User: A loop phenylalanine in shikimate kinase from an unclassified Devosia sits against two helices of a 67-residue minibinder. What else makes up this site?

Target: MVYINCRRPWQSGETLVLLGPGGVGKSTLGCELSRQLGWVLIDLDELFCSVIGNIGEVIAQKGYDHYRAENLALGERCFADLKSPAIFVSSSGFLAAPPDSSDFTRAAALVQKGYGVTLLPSLDIDRATDIVVARQLMRGFGFIESTEERKFRQRFPIYQTIGDALVVSTADAPAIADALITTLAIT

Starting binder: SRVEELQVEILEYMHDLFDIAEDMGEVLQRGGQAALASPEFQRLARLYNRAVAETERAKALLAAEEQ

In silico complex, binder last:
């Protein structure tokens, strides 16, 4: 089942900006939307690596605030250079800055240049947390359950309100993409 | 396809990498330079290095599939 709540209609020519916390499958959905629509896929984390470099080194040497500024500037340049609508996959921490900060305002303004699509697995915070934490633990990197629970629970309320459409599903990416394209009437 | 599945997996791993790196950044922001030696930062650094290794392994598998 795919539940979609649109806060406004998609307008022809708008880039889809995929939003959501880590573990919800933004890149998987982005790849499928790009495949179905024939639109360019821009994954901001991948672009950061290719244009700027290793995020761990940037943060260790220059700090988290510097990384956020570089990441935002990269996203802004990307949008300014667009010639046609694209699929833009945001970083999981793209809206993590404090809401009263200039970084948050700047990130929110970038989302508003396109059509924000927030992806969550459930509207029930406990169920959504269980799903995302299970996915993170399955990565095998050594994620700690309690840490991932706390991170997700902190971010969940923000993601419920951000964007122009809220997509709630645990379906596979083709089913979500089909439902989103249909609901938004993308031609 | 197997190639498309690996491409998506690599992107998902890169998002995990960025999430870990952002956690490391928050630890540094709270504790300053001294936090580099903290157990919390060292744990995150090991997690980050594991994520890098798995991403590179997935890239190697993709390269093998494309040959």
């Amino acid at each position: 089942m795919v539940y979609i709540n649109c806060r406004r209609p998609w307008q022809s020519g708008e880039t889809l900006v995929l939003l959501g916390p880590g573990g919800v499958g933004k890149s998987t959905l982005g790849c499928e939307l790009s495949r179905q629509l024939g639109w360019v896929l821009i994954d901001l984390d991948e672009l950061f690596c290719s244009v700027i470099g290793n995020i761990g080194e940037v943060i260790a040497q220059k700090g988290y605030d510097h990384y956020r500024a570089e990441n935002l500037a990269l996203g802004e340049r990307c949008f300014a250079d667009l010639k046609s609508p694209a699929i833009f996959v945001s970083s999981s921490g793209f809206l993590a800055a404090p809401p009263d900060s200039s970084d948050f305002t700047r990130a929110a303004a970038l989302v508003q240049k396109g059509y924000g699509v927030t992806l969550l697995p459930s509207l029930d915070i406990d169920r959504a947390t269980d799903i995302v934490v299970a996915r993170q633990l399955m990565r095998g990197f050594g994620f700690i359950e309690s840490t991932e629970e706390r991170k997700f629970r902190q971010r969940f309320p923000i993601y419920q309100t951000i964007g122009d459409a809220l997509v709630v599903s645990t379906a596979d990416a083709p089913a979500i993409a089909d439902a989103l394209i249909t609901t938004l009437a993308i031609t | 396809s197997r190639v498309e599945e690996l491409q998506v997996e690599i992107l998902e791993y890169m998002h995990d990498l960025f999430d870990i790196a952002e956690d490391m950044g928050e630890v540094l922001q709270r504790g300053g330079q001294a936090a580099l030696a903290s157990p919390e930062f060292q744990r995150l650094a090991r997690l980050y290095n594991r994520a890098v290794a798995e991403t590179e392994r997935a890239k190697a598998l993709l390269a093998a599939e494309e040959q």

Advisor: That residue, target Phe141, meets binder helices 1 and 3. Helix 1 also runs past the target's acidic Asp43, Asp45 and Glu46 and on to Tyr64 and Tyr67. All structures and binding effects here are computed, with none tested by experiment. Each round is compared with the reference, the best design so far, initially the starting binder.

User: What does E22V do?

Advisor: Predicted binding is about the same, so the reference stays. On helix 1, valine keeps glutamate's contacts with target Tyr64 and Tyr67 but loses the hydrogen bond to Tyr67. That bond may be dispensable, or offset by a new one from binder Glu26 to target Tyr64.

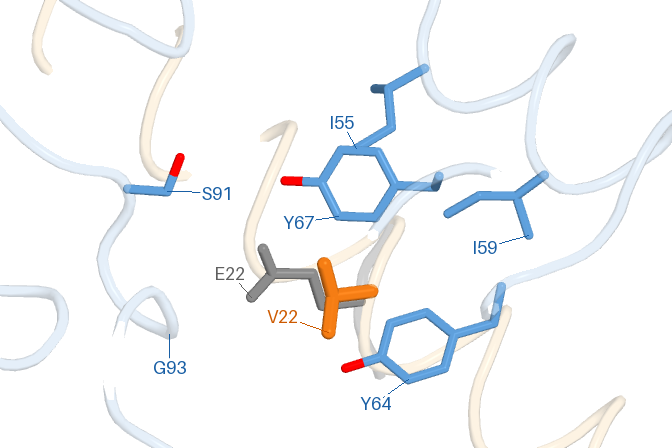
E22V, with the old side chain gray, the new one orange, and target residues including Tyr64 and Tyr67 blue. Only one of the repeated predictions is pictured each time, with dashes for its possible hydrogen bonds; only those that persist from model to model count as bonds in the text.

User: And H15D?

Advisor: It is predicted to diminish binding. Binder His15, midway along helix 1, hydrogen-bonds to target Ser27, Asp43 and Asp45. Aspartate keeps only the Ser27 bond and brings a negative charge near both target aspartates, which probably repel it.

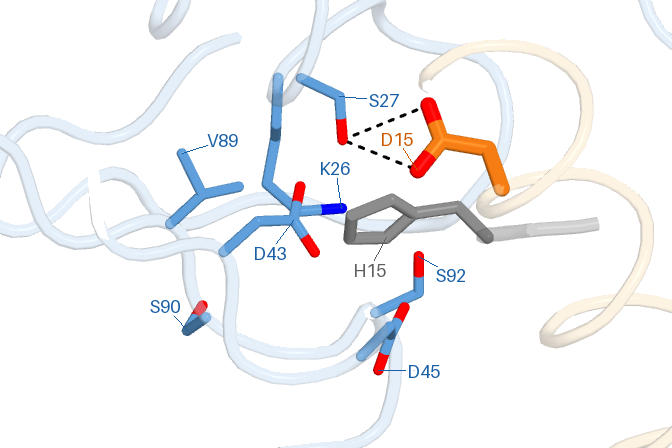
H15D beside target Ser27, Asp43 and Asp45.

User: How does L11F+F18Y fare?

Advisor: The modelled interface deteriorates. At binder position 11, phenylalanine trades target Ser27 for Cys31 and Leu41. At 18, tyrosine leaves target Phe48, Cys49 and Ile55 for Ser91, Ser92 and Gly93, and hydrogen-bonds to Tyr64. Leaving that hydrophobic patch may be costly, but this round cannot separate the mutations.

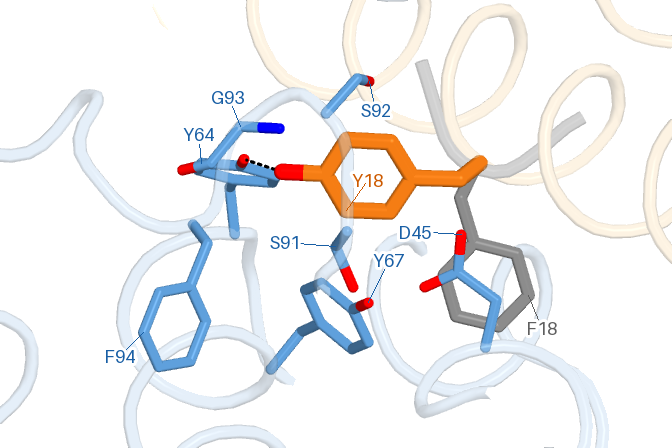
F18Y among target Asp45, Tyr64, Tyr67 and Ser91.

User: What about G25V?

Advisor: Predicted binding is far weaker. Binder Gly25, on helix 1, only grazes target Ile59 and Tyr64. Valine presses against Tyr64, while binder Met14 and Phe18 lose target Cys49, suggesting that a side chain here shifts the helix.

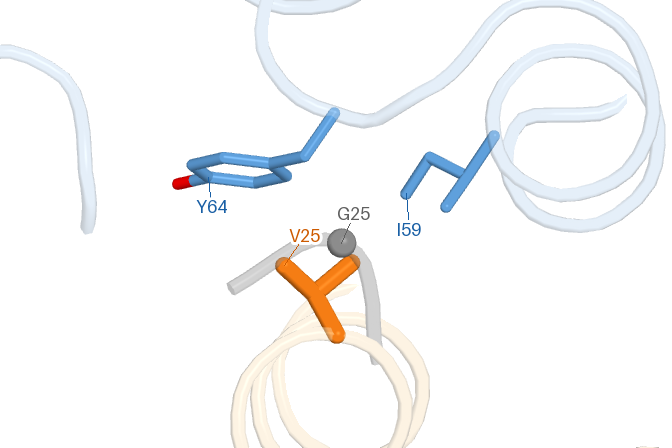
G25V near target Ile59 and Tyr64.

User: What happens with L11N?

Advisor: There is a large predicted loss. Binder Leu11 rests against target Ser27, Asp43 and Glu46, whereas asparagine makes only glancing contacts. Binder His15 also loses its bond to target Ser27. Leucine's shape and nonpolar bulk seem to suit this spot despite its polar neighbours.

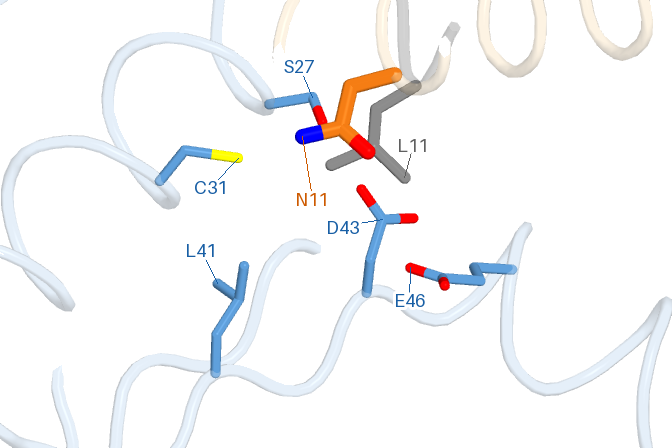
L11N facing target Ser27, Cys31, Asp43 and Glu46.

User: And I20L+E22K?

Advisor: The modelled interface deteriorates sharply. In the reference, binder Ile20 touches target Phe143, and binder Glu22 meets target Tyr64 and Tyr67. The variant cannot be placed reliably on the target, so contacts explain nothing about either mutation's share.

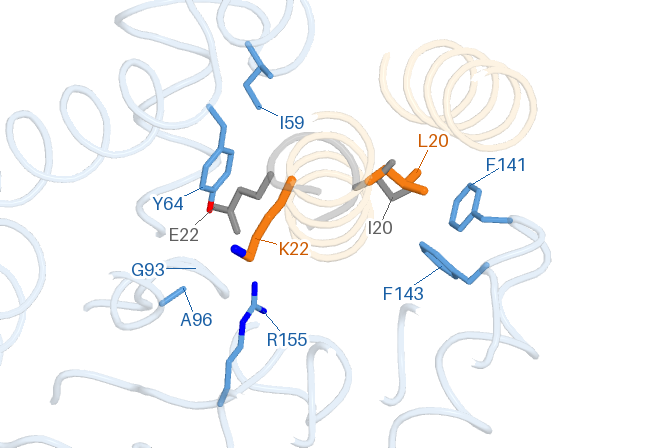
I20L+E22K with target Tyr64, Phe141, Phe143 and Arg155.

User: What comes of E22H+L28V?

Advisor: Predicted binding holds level, and the reference is kept. Histidine at binder position 22 gives up target Tyr67 but hydrogen-bonds to Tyr64, perhaps an even exchange. Neither leucine nor valine at 28, late in helix 1, contacts the target consistently.

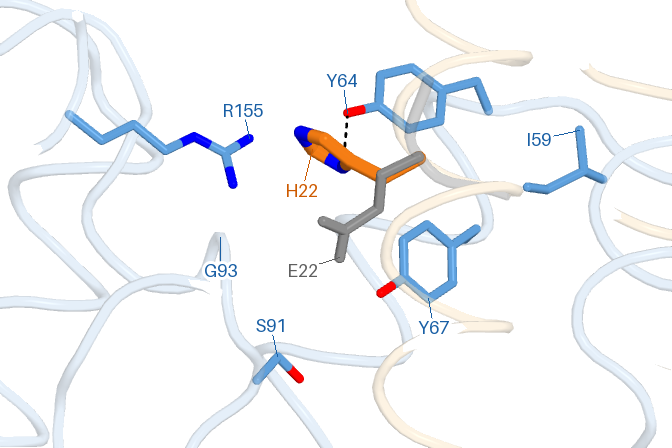
E22H beside target Tyr64 and Tyr67.

User: How about F18R+D19E?

Advisor: This pair is predicted to diminish binding. Arginine at binder position 18 hydrogen-bonds to target Tyr64 but loses Phe48, Cys49 and Ile55, as tyrosine does. Binder Asp19 hardly reaches the target, while glutamate bonds to target Ser92 and pairs with Lys151, though near the like-charged Glu148. The added polar contacts may not repay the lost hydrophobic ones, but neither mutation is isolated.

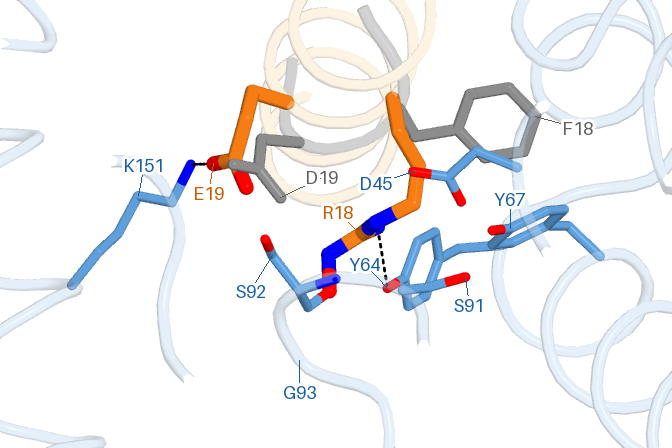
F18R+D19E among target Asp45, Tyr64, Ser92 and Lys151.

User: What does D23T+L28V do?

Advisor: The modelled interface is about as good as before, and neither mutation is kept. Threonine removes binder Asp23's salt bridge with target Lys151, but also its unfavorable closeness to target Glu148, so the effects may cancel. Binder position 28 still has no lasting contact.

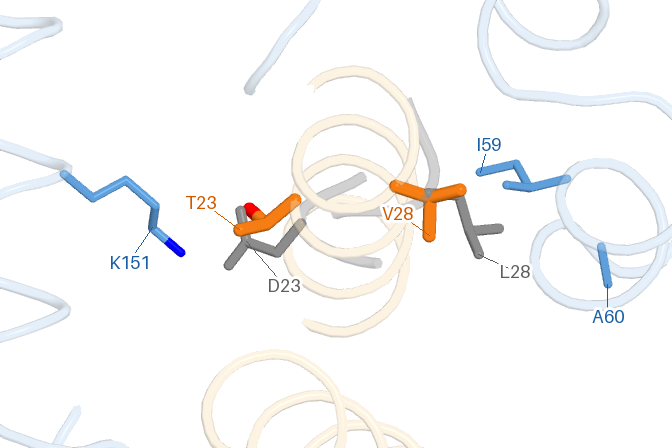
D23T+L28V with target Ile59, Ala60 and Lys151.

User: And E22L+G25S?

Advisor: Predicted binding is much weaker. Leucine at binder position 22 loses target Tyr67, serine at 25 leans on target Tyr64, and binder Gln29 loses its bond to target Asp65. Given G25V, crowding at 25 is a plausible cause, although the leucine may contribute.

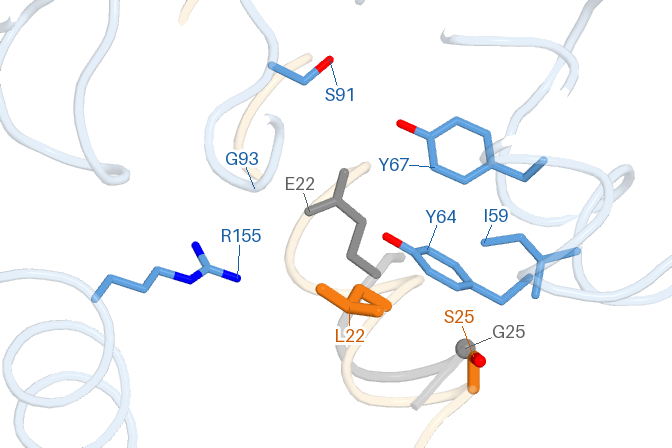
E22L+G25S near target Ile59, Tyr64 and Tyr67.

User: What is the result of L28W+R43I?

Advisor: It brings a large predicted loss. Tryptophan reaches target Gly63 where leucine has no stable partner, while isoleucine on helix 3 drops arginine's contact with target Ile144. Binder Glu22 and Asp23 also lose contacts with target Tyr67 and Lys151, respectively. The bulky ring may displace helix 1, but either mutation could be responsible.

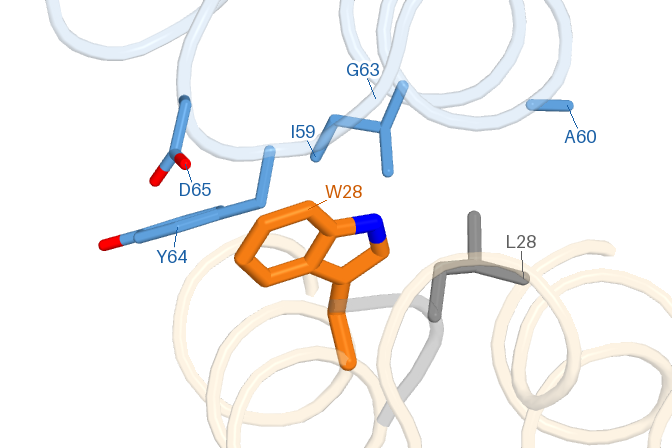
L28W beside target Ile59, Gly63 and Tyr64.

User: How does H15N compare?

Advisor: Predicted binding is weaker. Like aspartate, asparagine keeps the bond to target Ser27 but loses histidine's bonds to Asp43 and Asp45. Since it is neutral, repulsion cannot be the whole story at this position; reaching the acidic pair probably matters too.

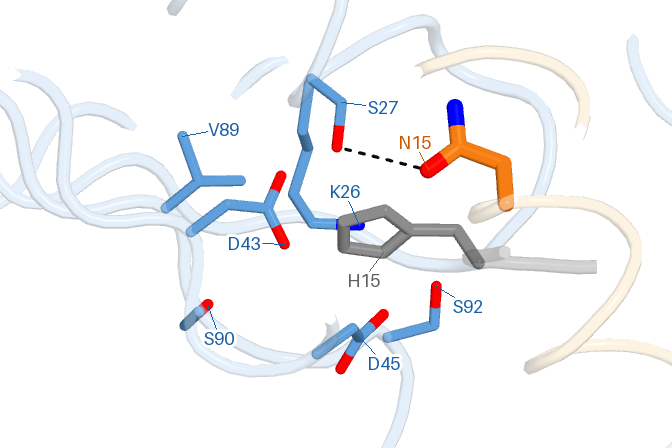
H15N facing target Ser27, Asp43 and Asp45.

User: What about L47M?

Advisor: It is predicted to boost binding, and this variant becomes the reference. On helix 3, methionine lies against the same target loop residues as leucine: Phe141, Gly142 and Phe143. Binder Tyr48 gains target Ile55, while binder Asp16 loses target Phe143. The flexible, unbranched chain may fit the aromatic loop better, though the contacts alone do not establish why.

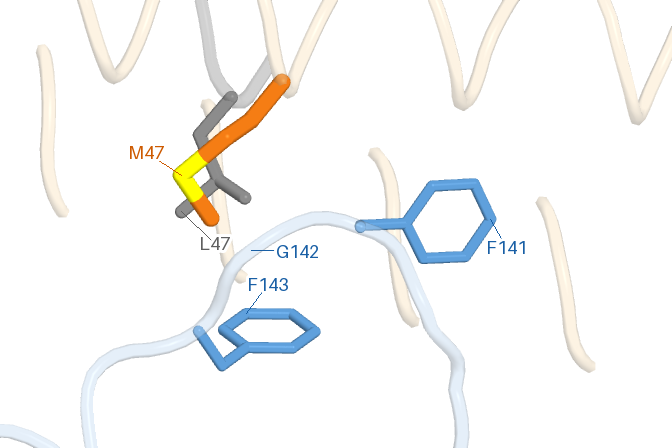
L47M against target Phe141, Gly142 and Phe143.

User: And E4F+M14I?

Advisor: The modelled interface improves, so both mutations join L47M in the reference. Early in helix 1, binder Glu4 only skims target Arg35, whereas phenylalanine settles against Cys31 and Arg35. Isoleucine at binder position 14 keeps methionine's contact with target Glu46 and adds Asp45. Binder Leu28 also now meets target Ile59. Broader packing is a likely reason, with the credit undivided between the two.

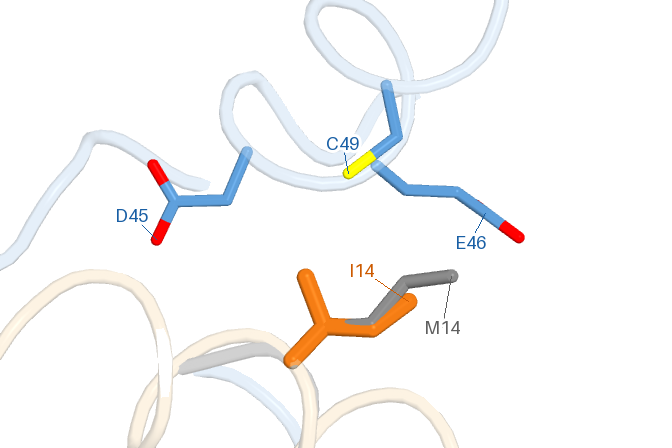
M14I beside target Asp45, Glu46 and Cys49.

User: What does H15S+R43Y do?

Advisor: Predicted binding is little changed, and the reference stands. Serine at binder position 15 loses the hydrogen bonds to target Ser27, Asp43 and Asp45. Tyrosine at 43 keeps target Ile144 and adds a bond to the backbone of Gly142. That may compensate, or small serine may be better tolerated than aspartate or asparagine; this round cannot tell which.

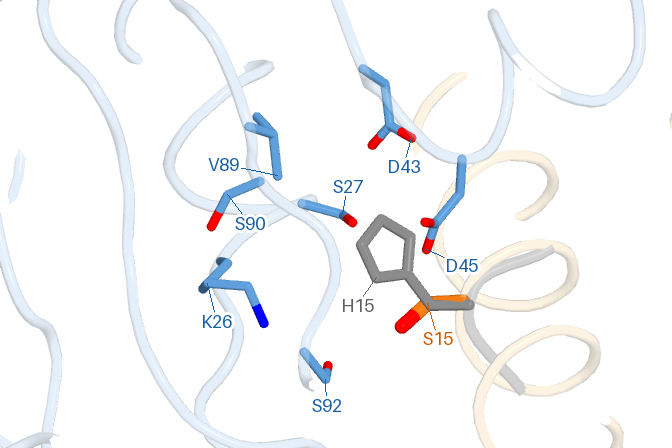
H15S near target Ser27, Asp43, Asp45 and Ser92.

User: And E12D?

Advisor: There is no clear predicted gain or loss, so glutamate stays. Binder Glu12, on helix 1, hydrogen-bonds to target Thr28 and forms a salt bridge with Arg139, while the shorter aspartate scarcely reaches either. The contacts do not explain why this costs so little.

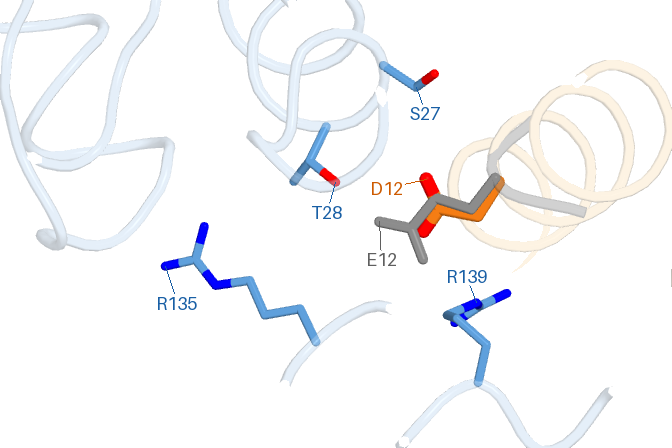
E12D beside target Ser27, Thr28 and Arg139.

User: Which design ranks best overall?

Advisor: The one carrying E4F+M14I+L47M, with a confidently modelled interface and far stronger predicted binding than the start.

Final binder: SRVFELQVEILEYIHDLFDIAEDMGEVLQRGGQAALASPEFQRLARMYNRAVAETERAKALLAAEEQ

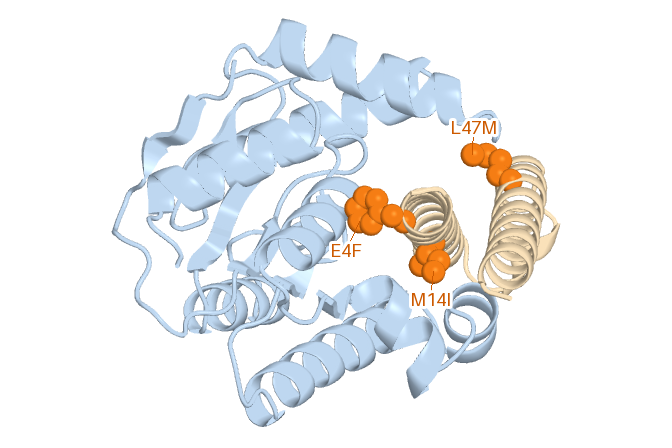
The whole final complex, with the target pale blue, the binder pale orange, and the side chains of E4F+M14I+L47M as orange spheres.

User: What does this target want from a binder?

Advisor: The predictions favor well-fitted nonpolar side chains along binder helix 1: Leu11 against target Asp43 and Glu46, Phe18 against target Phe48, Cys49 and Ile55, and the binder's Phe4 and Ile14, supported only as a pair. They also favor histidine at binder position 15 to bond with the target's aspartates, and glycine at 25, where room seems scarce. On helix 3, methionine is preferred to leucine at 47, against the target's Phe141 loop.

Binder positions 12, 22 and 23 tolerate some replacements, even at the expense of a hydrogen bond or salt bridge. The predictions argue against asparagine at 11, aspartate or asparagine at 15, and valine at 25. Paired mutations also cast doubt, less directly, on phenylalanine at 11, tyrosine or arginine at 18, serine at 25, I20L+E22K and L28W+R43I.